Engineer: The target is a DUF5675 domain-containing protein from a Gammaproteobacteria bacterium.

Target sequence: MPTLSLDRFAYHPTGTLGVLQASVAHFYTVEKPWEDNTPFKSCIPEGEYPMTWENSPKFGMCWHVNDVPDRTHILIHVGNTPRDVVGCIAVGRSLLGDSIGVAESRKAMSDLESITGGADWTLKVGFVKDVALTKA

Starting nanobody, numbered sequentially: QVQLQESGGGLVQPGGSLRLSCTASESILSFLLMGWYRQISGKERELVARILGSTGVTDYSDSVKGRFTITRDNTKNTVYLQMNSLKRGDTAVYYCNALTIRGNKLQIIWGQGTQVTVSS

This is the structural model for those sequences.
């Protein structure tokens, strides 16, 4: 099963930033802050998770991140800021310049679908070593 | 290949000030993060301060908050660490680093380090 690597590089009180790496492309991500895996408030724990390409009522076809401890309905979907997600992962082609977030999210999702759609993948969520601030 | 060069270290008395500089061989606008770390003799390297490339938001370790300030000058491709009210416990080798993307992969680039010694 092929792997997408999400390497977070900032745990900030207003949001979490990362880079989602596929072999031929990369994308920026924004998530909720780390809040002890609390539903609706927290990004998901670091770990490895199976993903399925499935329909969602709100976003249509998108990546569902499965087997997250104590969490359900974790998606990779369109969004720009931490307010646009409730524990899911939003992707963009670039970072916002004046706030925690990402830009060009619809284009990034289209690119990600082209690279990954139609097959099962593994999402590896980690943090870039040696640039971490205290997570909690 | 991107290179980082630290400067400004030296010997200073307790309560004194130093300013460290870290100059990159290319534009720092392309970096996701830049930061300062230190290695106190006999200990692991620890974060001192960092600055986000996108927003300029800064963060500091608890041991230096209120005394150290990280800043950047994008026109000089340089990040600074202003160190005030220095204590003997601040004696360390200070390293600059940067996080960037090359070939769709994250890379961390380290400088060689500059010695700061706080002693009477």
């Amino acid at each position: 099963m092929p792997t997408l690597s999400l390497d977070r590089f900032a745990y900030h009180p207003t949001g979490t930033l990362g880079v989602l790496q596929a072999s031929v492309a990369h994308f920026y991500t924004v998530e909720k802050p780390w809040e002890d895996n609390t539903p609706f408030k927290s990004c998901i724990p670091e770990g490895e998770y199976p993903m399925t390409w499935e329909n969602s009522p709100k976003f249509g076809m998108c990546w569902h991140v499965n087997d997250v401890p104590d969490r359900t309905h974790i998606l990779i979907h369109v969004g720009n800021t931490p307010r646009d997600v409730v524990g899911c992962i939003a992707v963009g082609r670039s970072l916002l310049g004046d706030s925690i977030g990402v830009a060009e999210s619809r284009k990034a999702m289209s690119d990600l679908e082209s690279i990954t759609g139609g097959a099962d993948w593994t999402l590896k969520v980690g943090f870039v070593k040696d640039v971490a601030l205290t997570k909690a | 290949q991107v290179q980082l060069q630290e400067s400004g270290g030296g010997l200073v008395q307790p309560g004194g000030s130093l300013r460290l500089s870290c100059t990159a061989s290319e534009s720092i606008l392309s970096f996701l993060l830049m930061g300062w770390y230190r290695q106190i003799s006999g200990k692991e390297r620890e974060l001192v301060a960092r600055i986000l490339g996108s927003t300029g938001v800064t963060d500091y370790s608890d041991s230096v908050k209120g005394r150290f300030t990280i800043t950047r000058d994008n026109t000089k491709n340089t990040v600074y660490l202003q160190m005030n009210s220095l204590k003997r416990g601040d004696t360390a080798v200070y390293y600059c680093n940067a996080l960037t993307i090359r070939g769709n992969k994250l890379q961390i680039i380290w400088g060689q380090g500059t010695q700061v010694t706080v002693s009477s």

All structures and binding effects here are computed predictions rather than laboratory measurements.

What's Thr55Leu, in the binder's CDR2, likely to do to binding?

Analyst: Likely nothing. Thr55 touches the target's Ser99, and leucine also reaches neighboring Asp98 and Ile100. But the binder's Ser54 loses target Leu95 and its Trp110 loses target Asp130, which may cancel the gain. The starting design remains the running best.

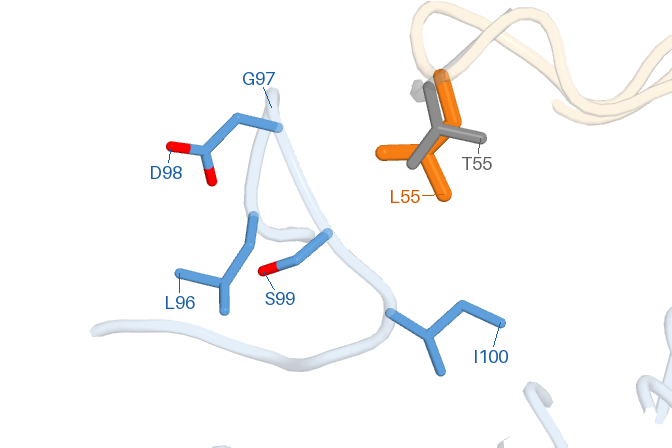
Thr55Leu beside target Asp98, Ser99 and Ile100, with the old side chain gray, the new one orange and target residues blue. Dashes in these pictures mark polar contacts in a single prediction; a bond that most other predictions lack is treated as absent in the text.

Engineer: How would Leu33Val + Leu106Thr change the binder's engagement with the target?

Analyst: It's predicted to strengthen engagement. In CDR1, Val33 keeps leucine's contact with target Val131 and adds Phe9. In CDR3, Leu106 lies against target Asp7, Val19 and Gln21. Threonine keeps the Val19 contact and a backbone hydrogen bond to Gln21, while hydrogen-bonding to Asp7. A hydroxyl plausibly suits that carboxylate better than a hydrocarbon does, though neither edit can be credited alone. Both enter the running best.

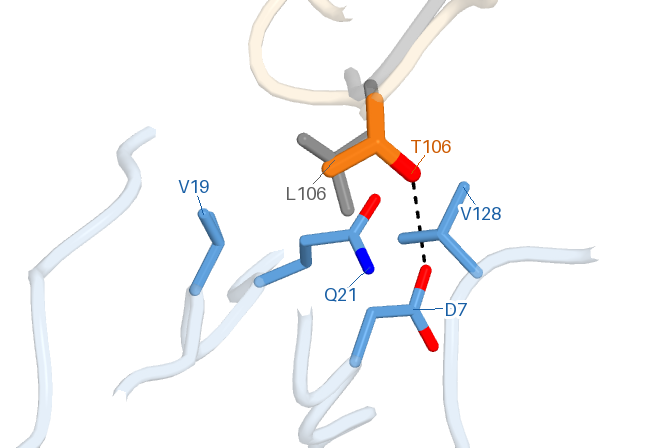
Leu106Thr with target Asp7, Val19, Gln21 and Val128.

Engineer: Where does the Ser54Phe variant stand against the running best in predicted binding?

Analyst: Behind it. Ser54, in CDR2, rests against the target's Leu95. Phenylalanine keeps that contact and adds Gly97, so the contacts alone don't explain the drop. The ring may be awkwardly large beside this target loop. Serine stays.

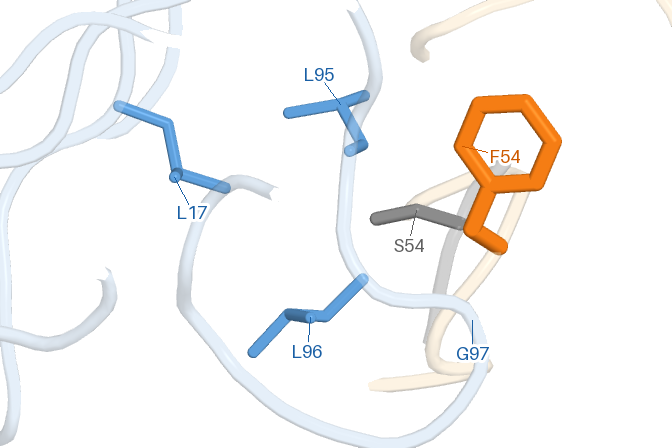
Ser54Phe near target Leu95, Leu96 and Gly97.

Engineer: Is the predicted effect of Ser54Gly on affinity positive, negative, or null?

Analyst: Strongly negative. Glycine loses the target's Leu95 and only grazes Gly97. The binder shifts, making some new contacts, but its Val33 leaves target Phe9, and its Tyr37 and Arg50 lose hydrogen bonds to the target backbone. Serine may steady CDR2 in a way flexible glycine cannot, and we keep it.

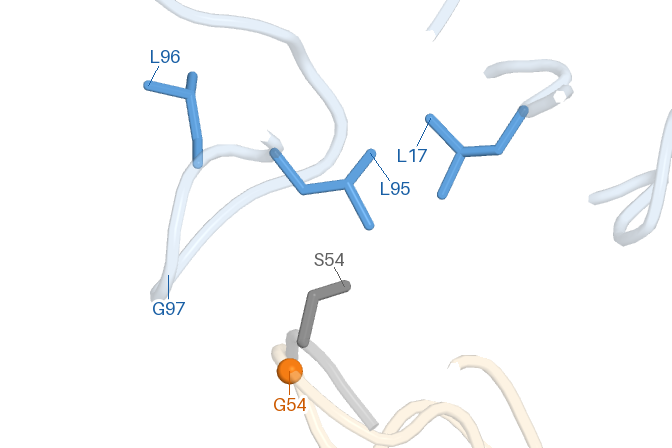
Ser54Gly with target Leu17, Leu95 and Gly97.

Engineer: What's Leu32Ala + Asn104Asp likely to do to binding?

Analyst: Likely diminish it greatly. In CDR1, Leu32 nestles against the target's aromatic Phe9 and Tyr28. In CDR3, Asn104 touches target Ala25 and hydrogen-bonds to His26 and the Val24 backbone. The variant has no reliably predicted placement, so its contacts are unknown. Lost hydrophobic bulk, the new charge or both could be responsible. Neither edit is kept.

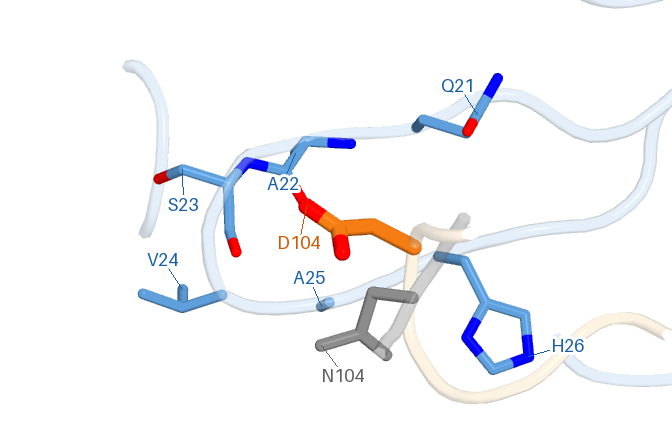
Asn104Asp, with the variant overlaid on the earlier design's pose, near target Val24, Ala25 and His26.

Engineer: How would Asn104Gly change engagement?

Analyst: It's predicted to weaken engagement sharply. Glycine gives up asparagine's hydrogen bonds and merely brushes target Gln21, Val24, Ala25 and His26. The binder's Tyr37 and Arg50 also lose their bonds to the target backbone. A polar side chain here may anchor CDR3, so asparagine stays.

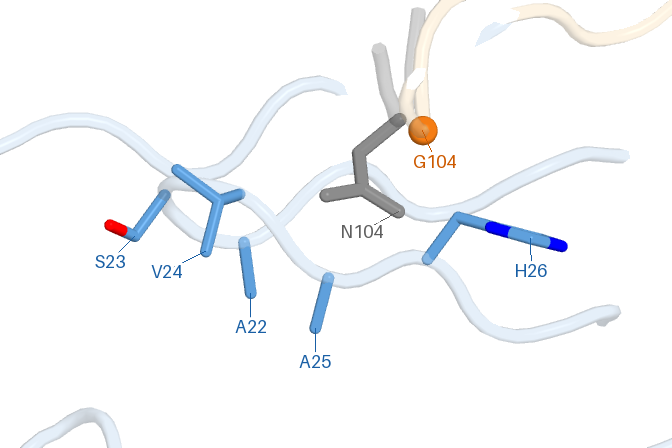
Asn104Gly alongside target Val24, Ala25 and His26.

Engineer: Where does the Val57Ile variant stand relative to the running best?

Analyst: Ahead of it in predicted binding. Val57, in CDR2, contacts the target's His12. Isoleucine retains that and reaches target Ile100 too. Its extra carbon probably buries more hydrophobic surface while preserving valine's branched shape. This edit joins Val33 and Thr106 in the running best.

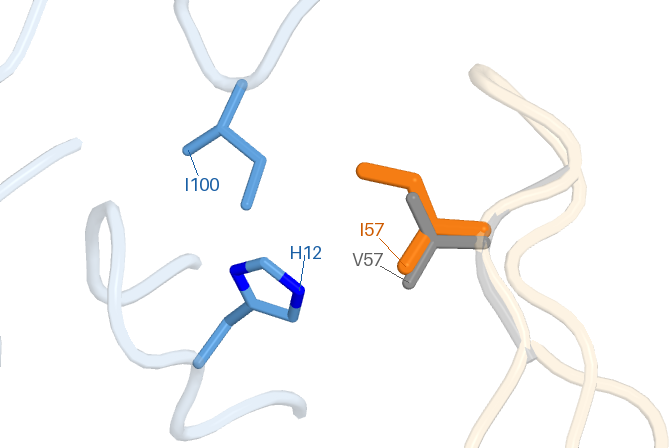
Val57Ile with target His12 and Ile100.

Engineer: Is the expected effect of Ser54Arg on affinity positive, negative, or null?

Analyst: Negative. Like phenylalanine, arginine keeps serine's contact with target Leu95 and adds Gly97, and its charge finds no partner. Two very different large side chains faring worse suggests that bulk is unwelcome here. Serine remains.

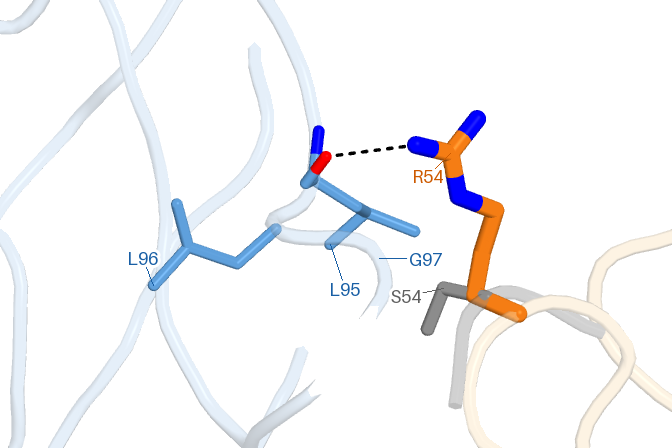
Ser54Arg near target Leu95, Leu96 and Gly97.

Engineer: What's Leu52Asn likely to do to binding?

Analyst: Likely diminish it severely. In the running best, this CDR2 leucine sits against the target's Phe9 and Ala10. Asparagine makes only faint contact with them and with Leu17. Although similar in size, its polar amide is probably a poor match for that nonpolar patch. We keep leucine.

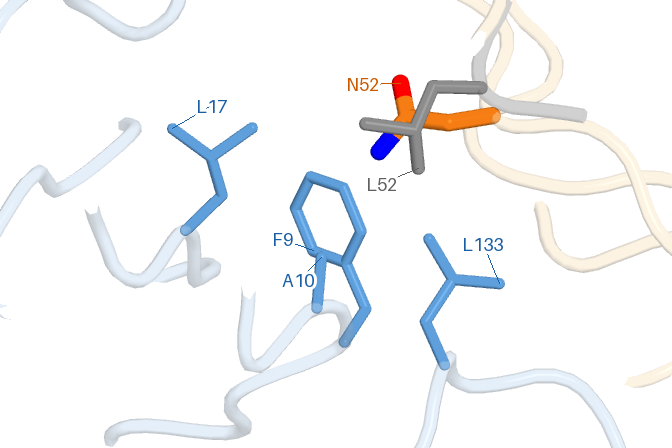
Leu52Asn with target Phe9, Ala10 and Leu17.

Engineer: How would Ile101Val + Lys105Arg, both in CDR3, change engagement?

Analyst: The pair is predicted to weaken it. Ile101 spans target Val19, His26 and Tyr28, and the shorter valine misses Tyr28. Arg105, like lysine, only skims target Gln21. Nearby hydrogen bonds rearrange: binder Gly103 bonds to target His26, binder Asn104 trades its usual bonds for one to the target's Ser23 backbone, and binder Thr106 loses its bond to Gln21. This variant can't separate the edits, and neither is kept.

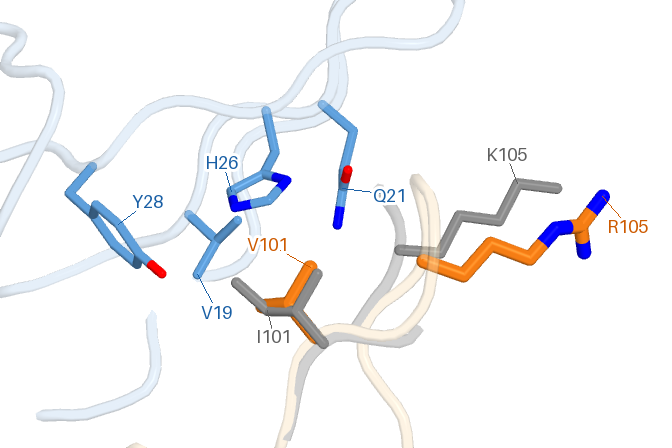
Ile101Val + Lys105Arg with target Val19, Gln21, His26 and Tyr28.

Engineer: Where does Lys105Arg alone stand against the running best?

Analyst: About level in predicted binding. Both positively charged side chains hardly reach target Gln21, and binder Thr106 again loses its backbone bond to that residue, apparently at little cost. That points to Ile101Val as the main problem in the pair, perhaps through losing target Tyr28. Lysine stays.

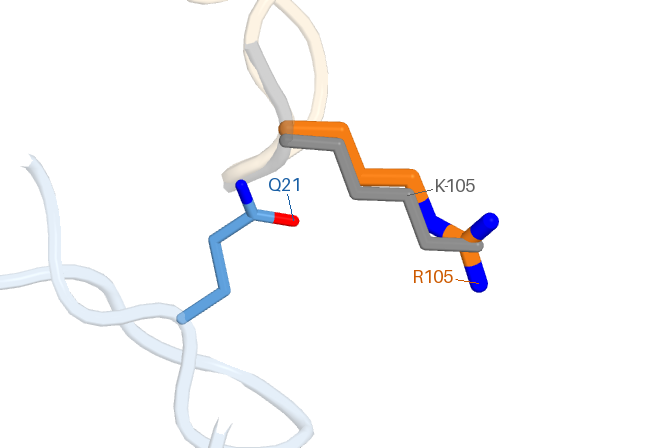
Lys105Arg beside target Gln21.

Engineer: Is the predicted effect of Val33Gly + Thr106Ala on affinity positive, negative, or null?

Analyst: Negative. Gly33 loses valine's contact with target Phe9 and finds no stable replacement. Ala106 touches target Val19 and Val128 but lacks threonine's hydrogen bonds to Asp7 and Gln21. Elsewhere, the binder's Leu52 leaves target Ala10 and its Ile101 leaves target Tyr28. Either truncation could matter, and both are set aside.

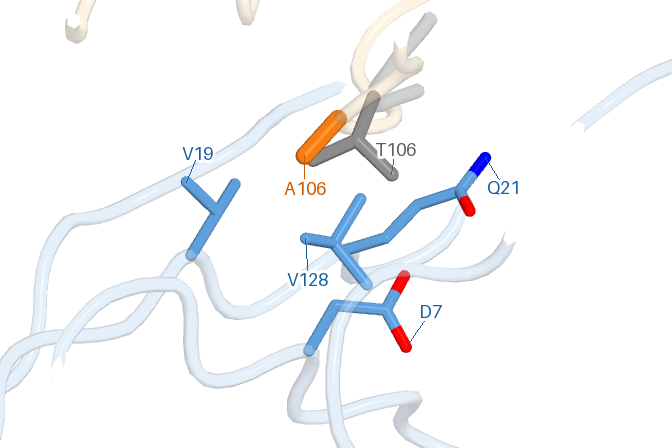
Thr106Ala with target Asp7, Val19, Gln21 and Val128.

Engineer: What's Ser54Ile + Ile101Gln likely to do to binding?

Analyst: Likely diminish it a great deal. Ile54 touches target Leu95 and Gly97, as the other large replacements do. Gln101 keeps target His26 and hydrogen-bonds to Gln21, but loses Val19 and Tyr28. The binder's Val33 and Leu52 also come away from target Phe9. The new polar bonding seems not to repay the lost hydrophobic contact, though either edit may contribute. The running best is unchanged.

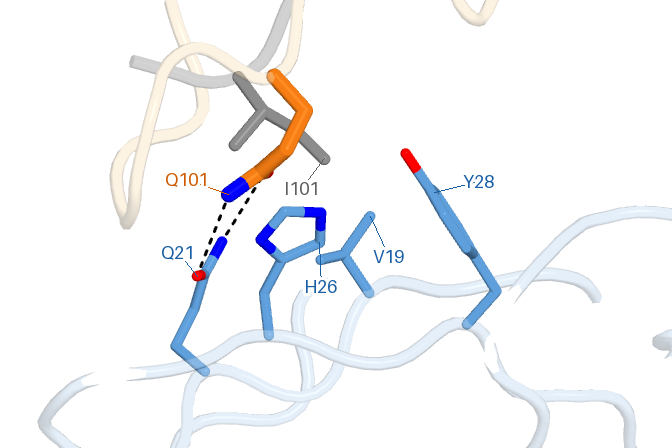
Ile101Gln with target Val19, Gln21, His26 and Tyr28.

Engineer: How would Asn104Asp by itself change engagement?

Analyst: It's predicted to leave engagement about the same. Aspartate loses the hydrogen bond to the target's Val24 backbone, but keeps the Ala25 contact and the bond to His26, which may be the more important one. This makes Leu32Ala the likelier cause of the earlier pair's large drop, although that variant also lacks Val57Ile. Asparagine stays.

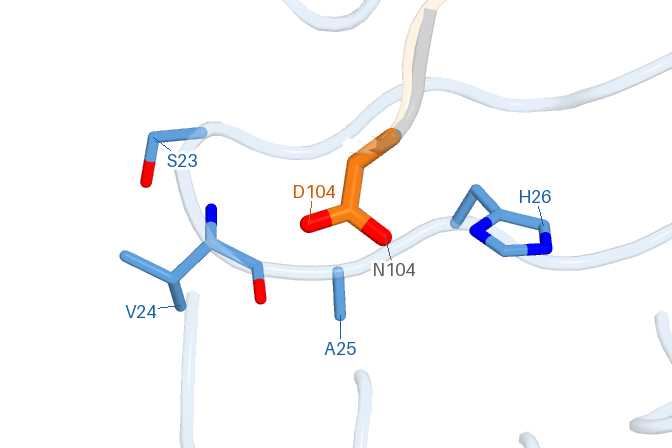
Asn104Asp near target Val24, Ala25 and His26.

Engineer: Where does the Asn104Pro + Ile109Leu variant stand relative to the running best?

Analyst: Behind it in predicted binding. Proline lies against target Val24 and Ala25 but forms neither of asparagine's hydrogen bonds, and binder Thr106 loses its bond to target Gln21. CDR3 position 109 has no persistent target contact as isoleucine or leucine. Losing the His26 bond would fit the glycine and aspartate results, but an indirect effect of Leu109 can't be excluded. Neither edit is kept.

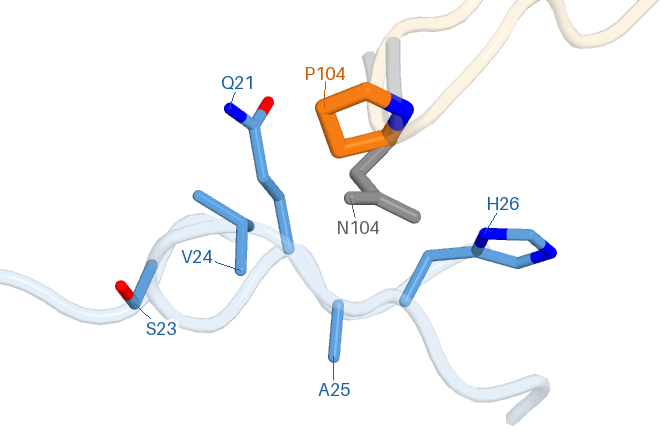
Asn104Pro with target Val24, Ala25 and His26.

Engineer: Which design comes out best overall?

Analyst: The one carrying Leu33Val + Val57Ile + Leu106Thr. It's predicted to bind better than the start, with a confidently modelled interface.

Final sequence: QVQLQESGGGLVQPGGSLRLSCTASESILSFLVMGWYRQISGKERELVARILGSTGITDYSDSVKGRFTITRDNTKNTVYLQMNSLKRGDTAVYYCNALTIRGNKTQIIWGQGTQVTVSS

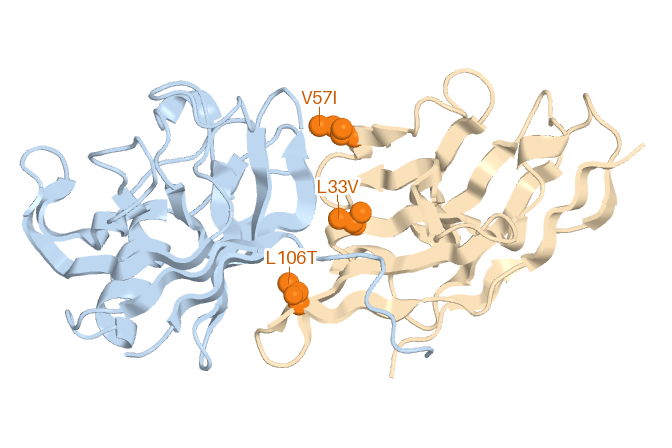
The whole final complex, with the target pale blue, the binder pale orange and the side chains changed by Leu33Val + Val57Ile + Leu106Thr as orange spheres.

Engineer: What does this target want from a binder?

Analyst: The predictions favor hydrophobic cover for its strands. The binder's Leu32, Val33, Leu52 and Leu99 gather around target Phe9, while its Ile101 spans target Val19, His26 and Tyr28. Isoleucine suits binder position 57, reaching target His12 and Ile100. The binder's Ile108 against target Val128, and its framework Tyr37 and Trp110 against target Asp130, also form part of the interface, though no variant tests them.

Around that core, the predictions favor compact polar side chains on the binder: serine at 54 beside target Leu95, asparagine or aspartate at 104 to bond with target His26, and threonine at 106 facing target Asp7, though its support comes only from paired edits. Binder positions 55 and 105 tolerate the replacements tried without gain.

They argue against bulk at 54, glycine at 54 or 104, a polar amide at 52 and, less directly, shortening 32 or 101 or making 101 polar.